Changing a nanobody against a molluscan BTB domain-containing protein

The target was a BTB domain-containing protein from Mollusca.

Target sequence: MSELHKIRDGRIKLDIGGHQFTTSLTSLTRDPASMLSAMFSGRHDLKTEADGSYFIDRDGTHFRYILNYLRDGMIKEGTLPLNDNLWRELLTEAEYYQLNDLTEYLSSLLYSKSTPEGDTFV

Starting nanobody, numbered sequentially along the chain: QVQLVESGGGLVQAGDSLRLSCAASGRGFSYLSMGWFRQALGKEREFVAVIRGITGSTYYTDSVKGRFTISRDNAKNTVYLQMNSLKPEDTAVYYCARVIWLRIGTDVESLRPDYWGQGTQVTVSS

All structures and binding outcomes here were predicted by computation, and none was measured.

The first variant combined L32Q in CDR1 with I104K in CDR3. Binder L32 had rested against target S107 and S108, while I104 had nestled among target R30, D31, Y69 and G73, sharing a backbone hydrogen bond with G73. Relative to the starting design, the pair sharply lowered predicted affinity. Q32 only brushed the target, K104 merely grazed target P32, and binder L102 lost its hold on target I75 and E77. Polar side chains probably suited one or both sites poorly.

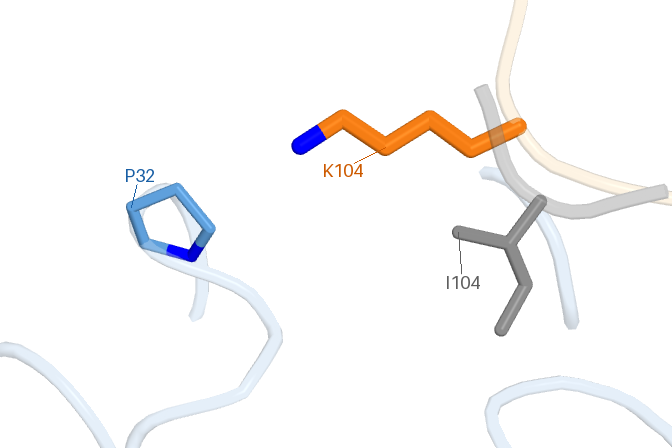
Binder I104K near target P32, with the old binder laid onto the new pose, the old side chain gray, the new one orange and the target blue. The close-ups each come from a single predicted structure, whose polar contacts are dashed; the text counts only contacts that most of the models share.

Next came Y31L with D114Y. Binder Y31 had hydrogen-bonded to target E95 and touched T103, S107 and Y111, while binder D114 had just reached target S108. The pair was predicted to favor binding and became the current lead. L31 made only light contacts, but Y114 settled against target S108, which binder R98 no longer leaned on. An aromatic ring may have covered this helix surface better than a carboxylate, although neither change was tested alone.

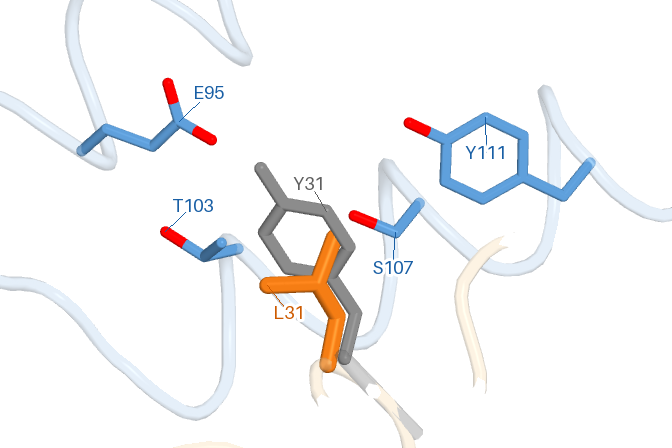
Binder Y31L with target E95, T103, S107 and Y111.

L102M altered a CDR3 leucine that lay against target I75 and E77 and formed a backbone hydrogen bond with I75. In its presence, modelled binding appeared greatly diminished. Methionine only skimmed target G73, M74 and Y105. Binder R103 also left target M74, and binder R112 lost its salt bridge to target E77. Since both side chains are hydrophobic, leucine's branched shape was probably what seated the loop.

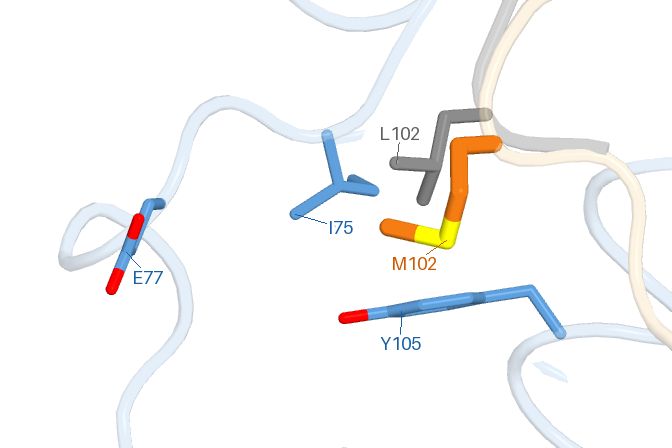
Binder L102M with target I75, E77 and Y105.

R27E and R112W replaced two binder arginines, the first lightly touching target Y111 and the second paired with target E77. Against the current lead, they reduced predicted affinity. E27 rested on target Y111 and W112 found target F121, but the salt bridge was gone and binder L102 came away from target I75 and E77. The new packing apparently could not repay those losses.

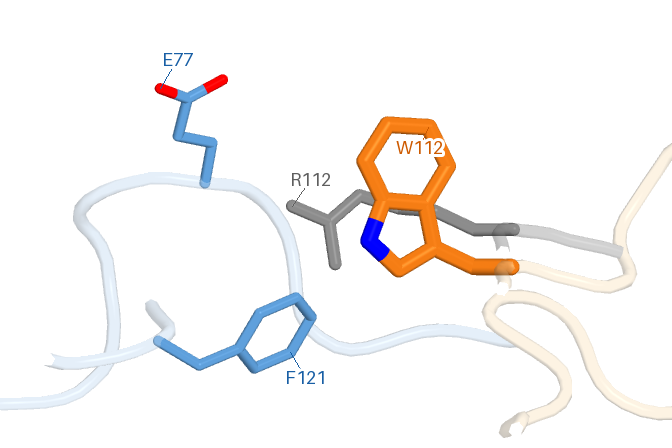
Binder R112W with target E77 and F121.

S33A removed a CDR1 hydroxyl that hydrogen-bonded to target E104. The change was computed to be unfavorable for binding. Alanine scarcely reached that glutamate, and although the backbone of binder G105 gained a hydrogen bond to target D101, binder W101 and L102 lost contact with target D101 and I75, respectively. The serine's bond may have helped align the wider interface.

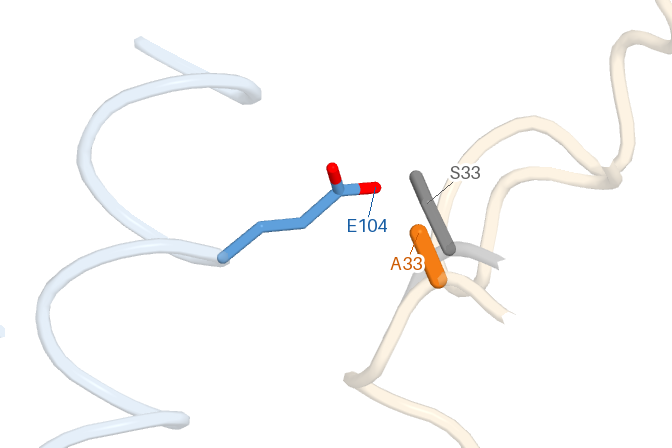
Binder S33A with target E104.

S33E and L102V together changed the serine bonded to target E104 and the leucine lying on target I75 and E77. With both present, predicted binding appeared far weaker, and the nanobody could not be placed reliably. No contacts were available to interpret, but glutamate could have repelled target E104, and valine may have been too short to stand in for leucine.

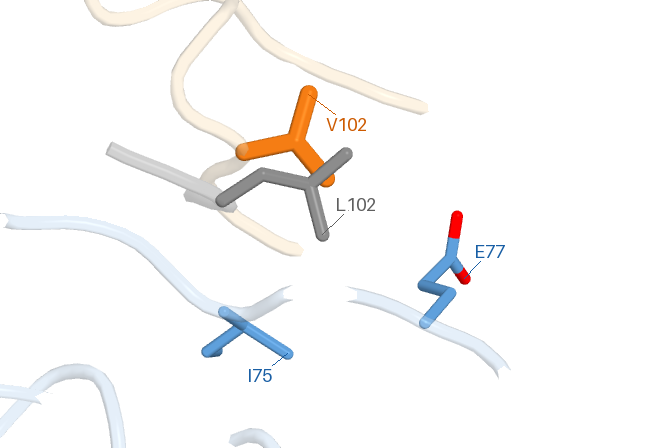
Binder L102V with target I75 and E77, the variant laid onto the earlier design's pose.

Another variant paired I100S with I104P. Binder I100 had touched target Y105, and I104 had occupied the site around target Y69 and G73. Compared with the current lead, expected affinity fell steeply, and the binding orientation was uncertain. Proline lacks the amide hydrogen that a backbone bond to target G73 might require, and serine offers little nonpolar surface, so either could have been responsible.

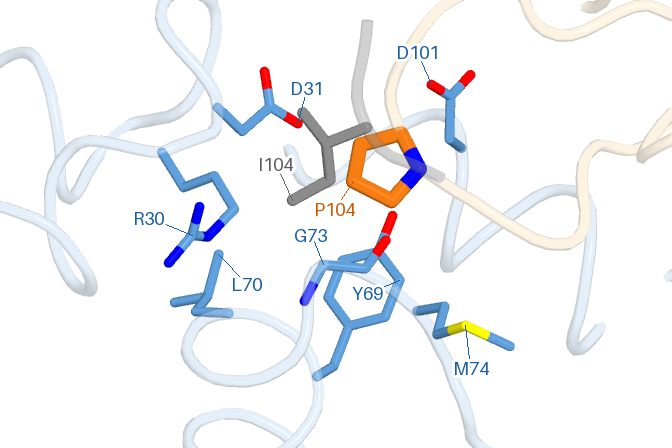
Binder I104P with target R30, D31, Y69, L70, G73, M74 and D101.

L102R and Y114W replaced the leucine beside target I75 and E77 and the tyrosine on target S108. The combination was predicted to be strongly unfavorable, and it gave no dependable model of the complex. Arginine might have seemed a natural partner for target E77, but a long, charged chain probably fitted the leucine's site badly. The bulkier tryptophan could also have contributed.

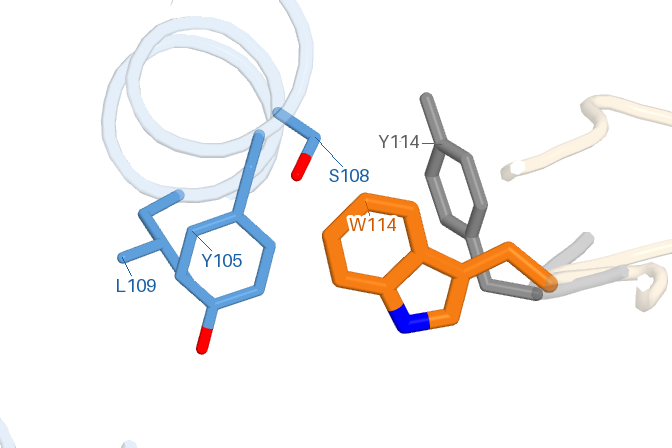
Binder Y114W with target Y105, S108 and L109, the variant laid onto the earlier design's pose.

I100L moved a branch point in the CDR3 side chain that touched target Y105. With this change, modelled binding appeared enhanced, and it was carried into the current lead. Leucine kept the contact with target Y105 and also reached E104. Branching farther from the backbone likely let the same hydrophobic volume fit the helix more comfortably.

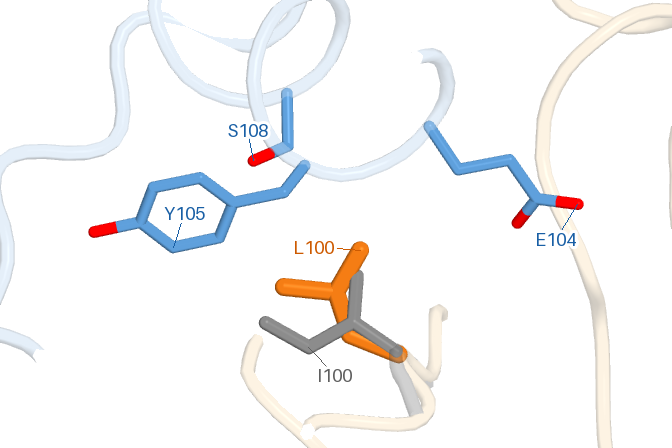
Binder I100L with target E104, Y105 and S108.

L32F changed a CDR1 leucine that by then rested only on target S107. With the current lead as the baseline, it raised predicted affinity and was kept. The ring spread across target E104, S107, S108 and Y111, although binder G53 lost a backbone hydrogen bond to target E104 and binder L100 drew away from the same residue. Broader nonpolar coverage of the helix seemed to outweigh those costs.

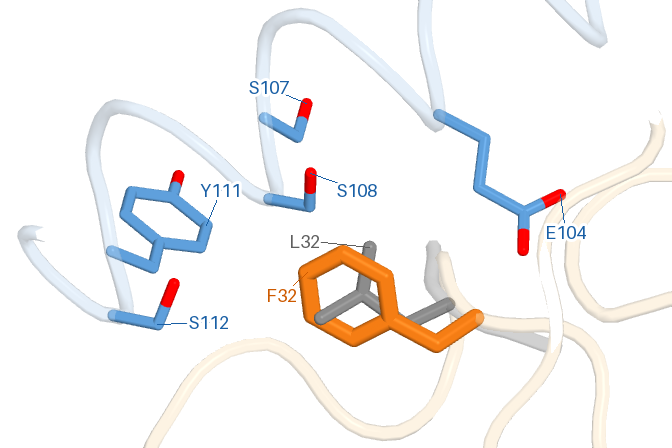
Binder L32F with target E104, S107, S108, Y111 and S112.

I104L exchanged isomers at the binder position surrounded by target R30, D31, Y69 and G73. It was predicted to be unfavorable for binding. Leucine retained those neighbors and the backbone bond to target G73, yet binder L102 lost its bond and packing with target I75, and binder R103 left target M74. The altered shape may have been accommodated locally at the expense of the adjoining loop.

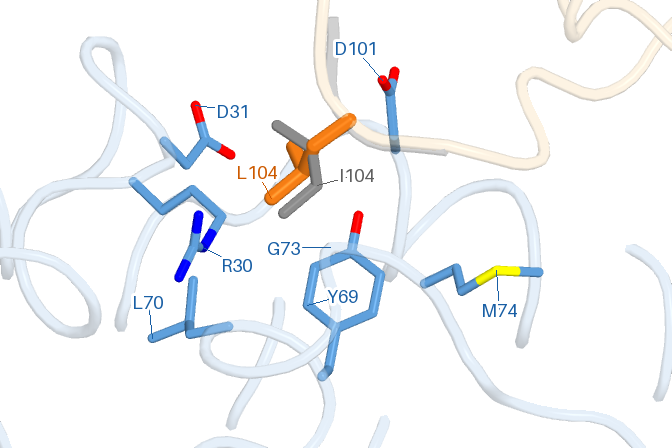
Binder I104L with target R30, D31, Y69, L70, G73, M74 and D101.

F32Y added a hydroxyl to the binder ring covering target E104, S107, S108 and Y111. In its presence, computed binding appeared much weaker. The nanobody shifted, leaving tyrosine in only glancing contact with those residues. New contacts formed, including a hydrogen bond from binder R98 to target S112, but binder L31 lost target Y111 and binder L102 lost target I75. The hydroxyl probably lacked room or a bonding partner in the earlier orientation.

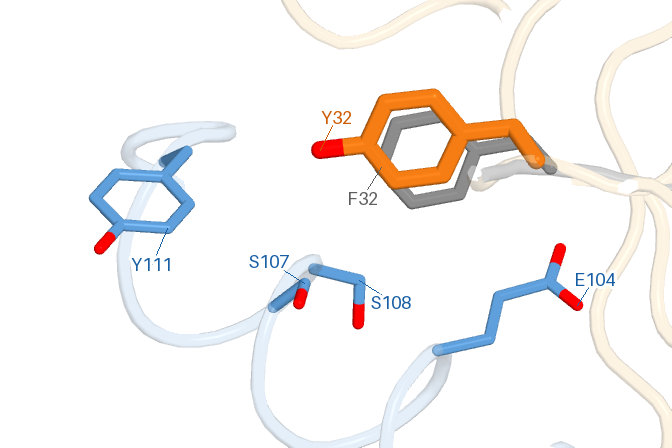
Binder F32Y with target E104, S107, S108 and Y111.

S33D replaced a serine that, in the current lead, hydrogen-bonded to target E104 through both backbone and side chain. Relative to that lead, predicted affinity dropped sharply, and no trustworthy placement emerged. Repulsion from target E104 was a plausible cause, consistent with the earlier glutamate-containing variant and with the milder penalty for neutral alanine.

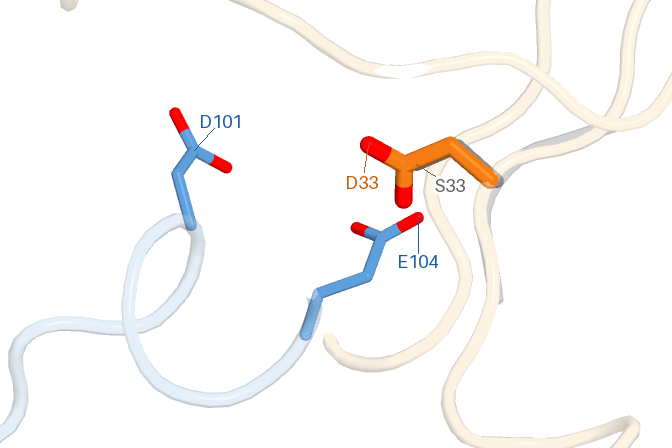
Binder S33D with target D101 and E104, the variant laid onto the earlier design's pose.

L102I and R112I put isoleucines in place of the leucine on target I75 and E77 and the arginine paired with E77. Together they were computed to be highly unfavorable. Binder I102 lay against target M74 instead, and I112 made no consistent contact, though binder Y114 reached target F121. Losing both the backbone bond and the salt bridge probably loosened CDR3.

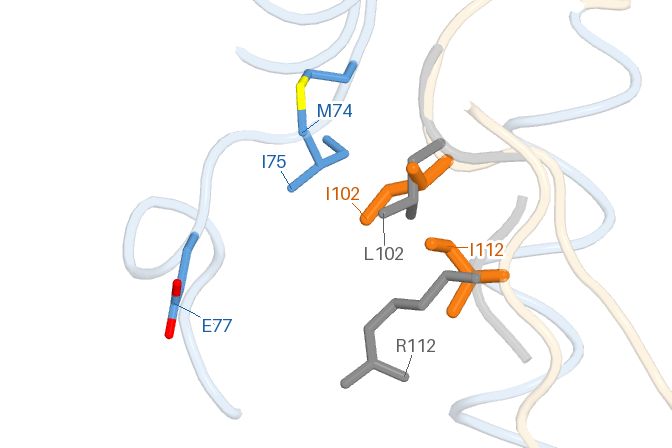
Binder L102I and R112I with target M74, I75 and E77.

R27A and L31I changed two CDR1 residues near target Y111, which the arginine had brushed and the leucine had leaned on. With both in place, predicted binding appeared essentially unaffected, and the current lead was retained. A27 now touched target Y111, while I31 met target E104 and S107. This edge of the interface seemed able to trade one set of contacts for another.

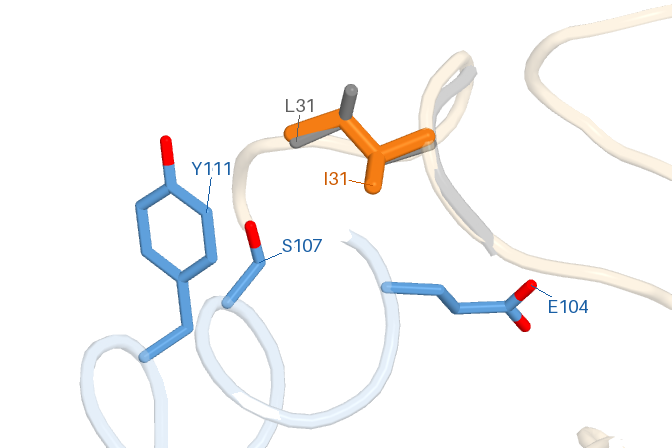
Binder L31I with target E104, S107 and Y111.

L31Y restored the original tyrosine alongside I54F in CDR2. Binder L31 had contacted target Y111, and I54 had contacted target N100 and T103. Against the current lead, the pair lowered expected affinity. F54 kept the same partners, whereas Y31 lost target Y111 and only grazed E104. This fitted a preference for an aliphatic residue at binder position 31, but a cost from phenylalanine could not be excluded.

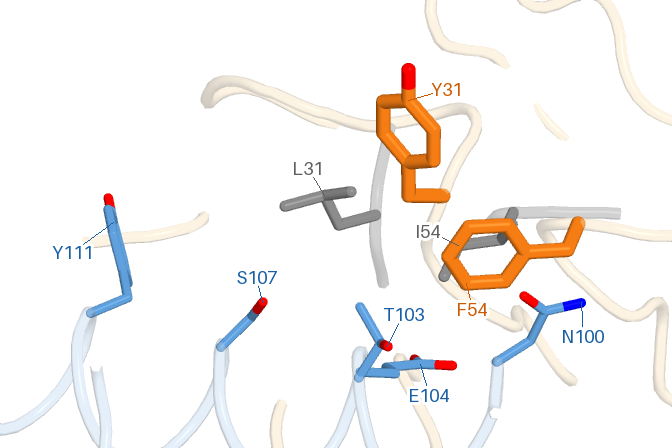
Binder I54F and L31Y with target N100, T103, E104, S107 and Y111.

L31V and L102E replaced the leucine on target Y111 and the leucine on target I75 and E77. The pair was predicted to disfavor binding. V31 rested against target E104, and E102 only skimmed target G73 and M74. Binder R103 gained a hydrogen bond to the backbone of target D72, but the salt bridge from binder R112 disappeared. A carboxylate near target E77 may have pushed the loop aside.

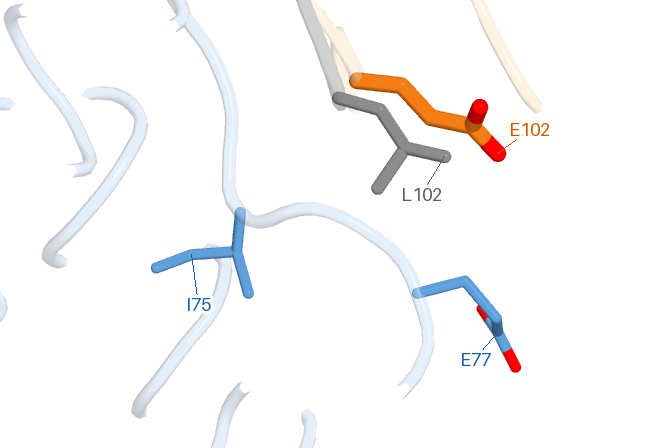
Binder L102E with target I75 and E77.

R112K changed the binder arginine that lay against target E77 and formed a salt bridge with it. With lysine there, modelled binding appeared about the same, and the change was not adopted. Both interactions persisted, suggesting that positive charge mattered more than arginine's particular shape.

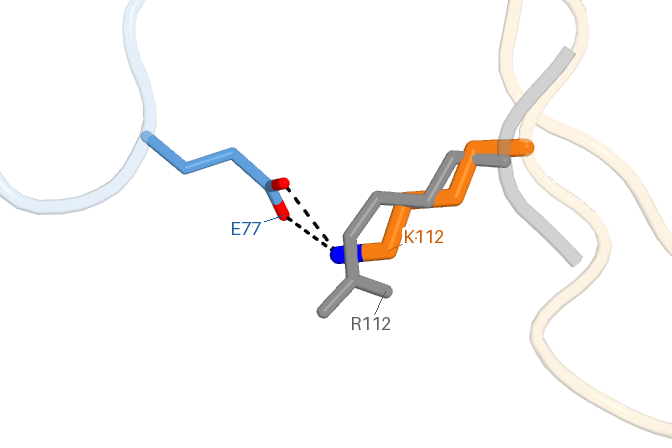
Binder R112K with target E77.

The best design overall carried Y31L, L32F, I100L and D114Y, and was predicted to bind far better than the starting nanobody, with a confidently modelled interface.

Final sequence: QVQLVESGGGLVQAGDSLRLSCAASGRGFSLFSMGWFRQALGKEREFVAVIRGITGSTYYTDSVKGRFTISRDNAKNTVYLQMNSLKPEDTAVYYCARVLWLRIGTDVESLRPYYWGQGTQVTVSS

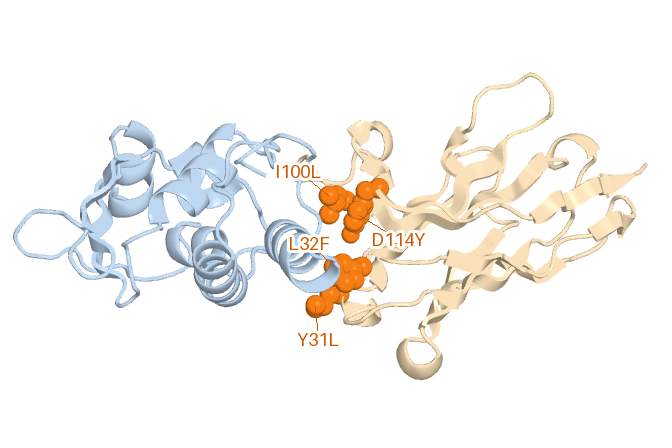
The whole final complex, with the target pale blue, the binder pale orange and the side chains that differ from the start as orange spheres.

The predictions favored a binder whose CDR3 lay along the target loop from G73 to E77, held by backbone hydrogen bonds from L102 and I104 and by a positive charge, arginine or lysine, at binder position 112. Shape mattered greatly here: every variant that replaced binder L102 or I104 fared worse, even the conservative single changes L102M and I104L. Binder R52 and W101 at target D101, and binder R103 at target M74, also belonged to the interface but were never varied.

Along the target helix from N100 to S112, the predictions favored phenylalanine at binder position 32, leucine at 100, and serine at 33 to hydrogen-bond with target E104. An aliphatic residue at binder position 31, isoleucine at 54 and tyrosine at 114 were supported only by paired changes. The predictions argued against a polar group at binder position 32, an acid or a missing hydroxyl at 33, and hydrophobic replacements at 112. Above all, they disfavored changes that pulled binder L102 away from target I75, whatever contacts were gained elsewhere.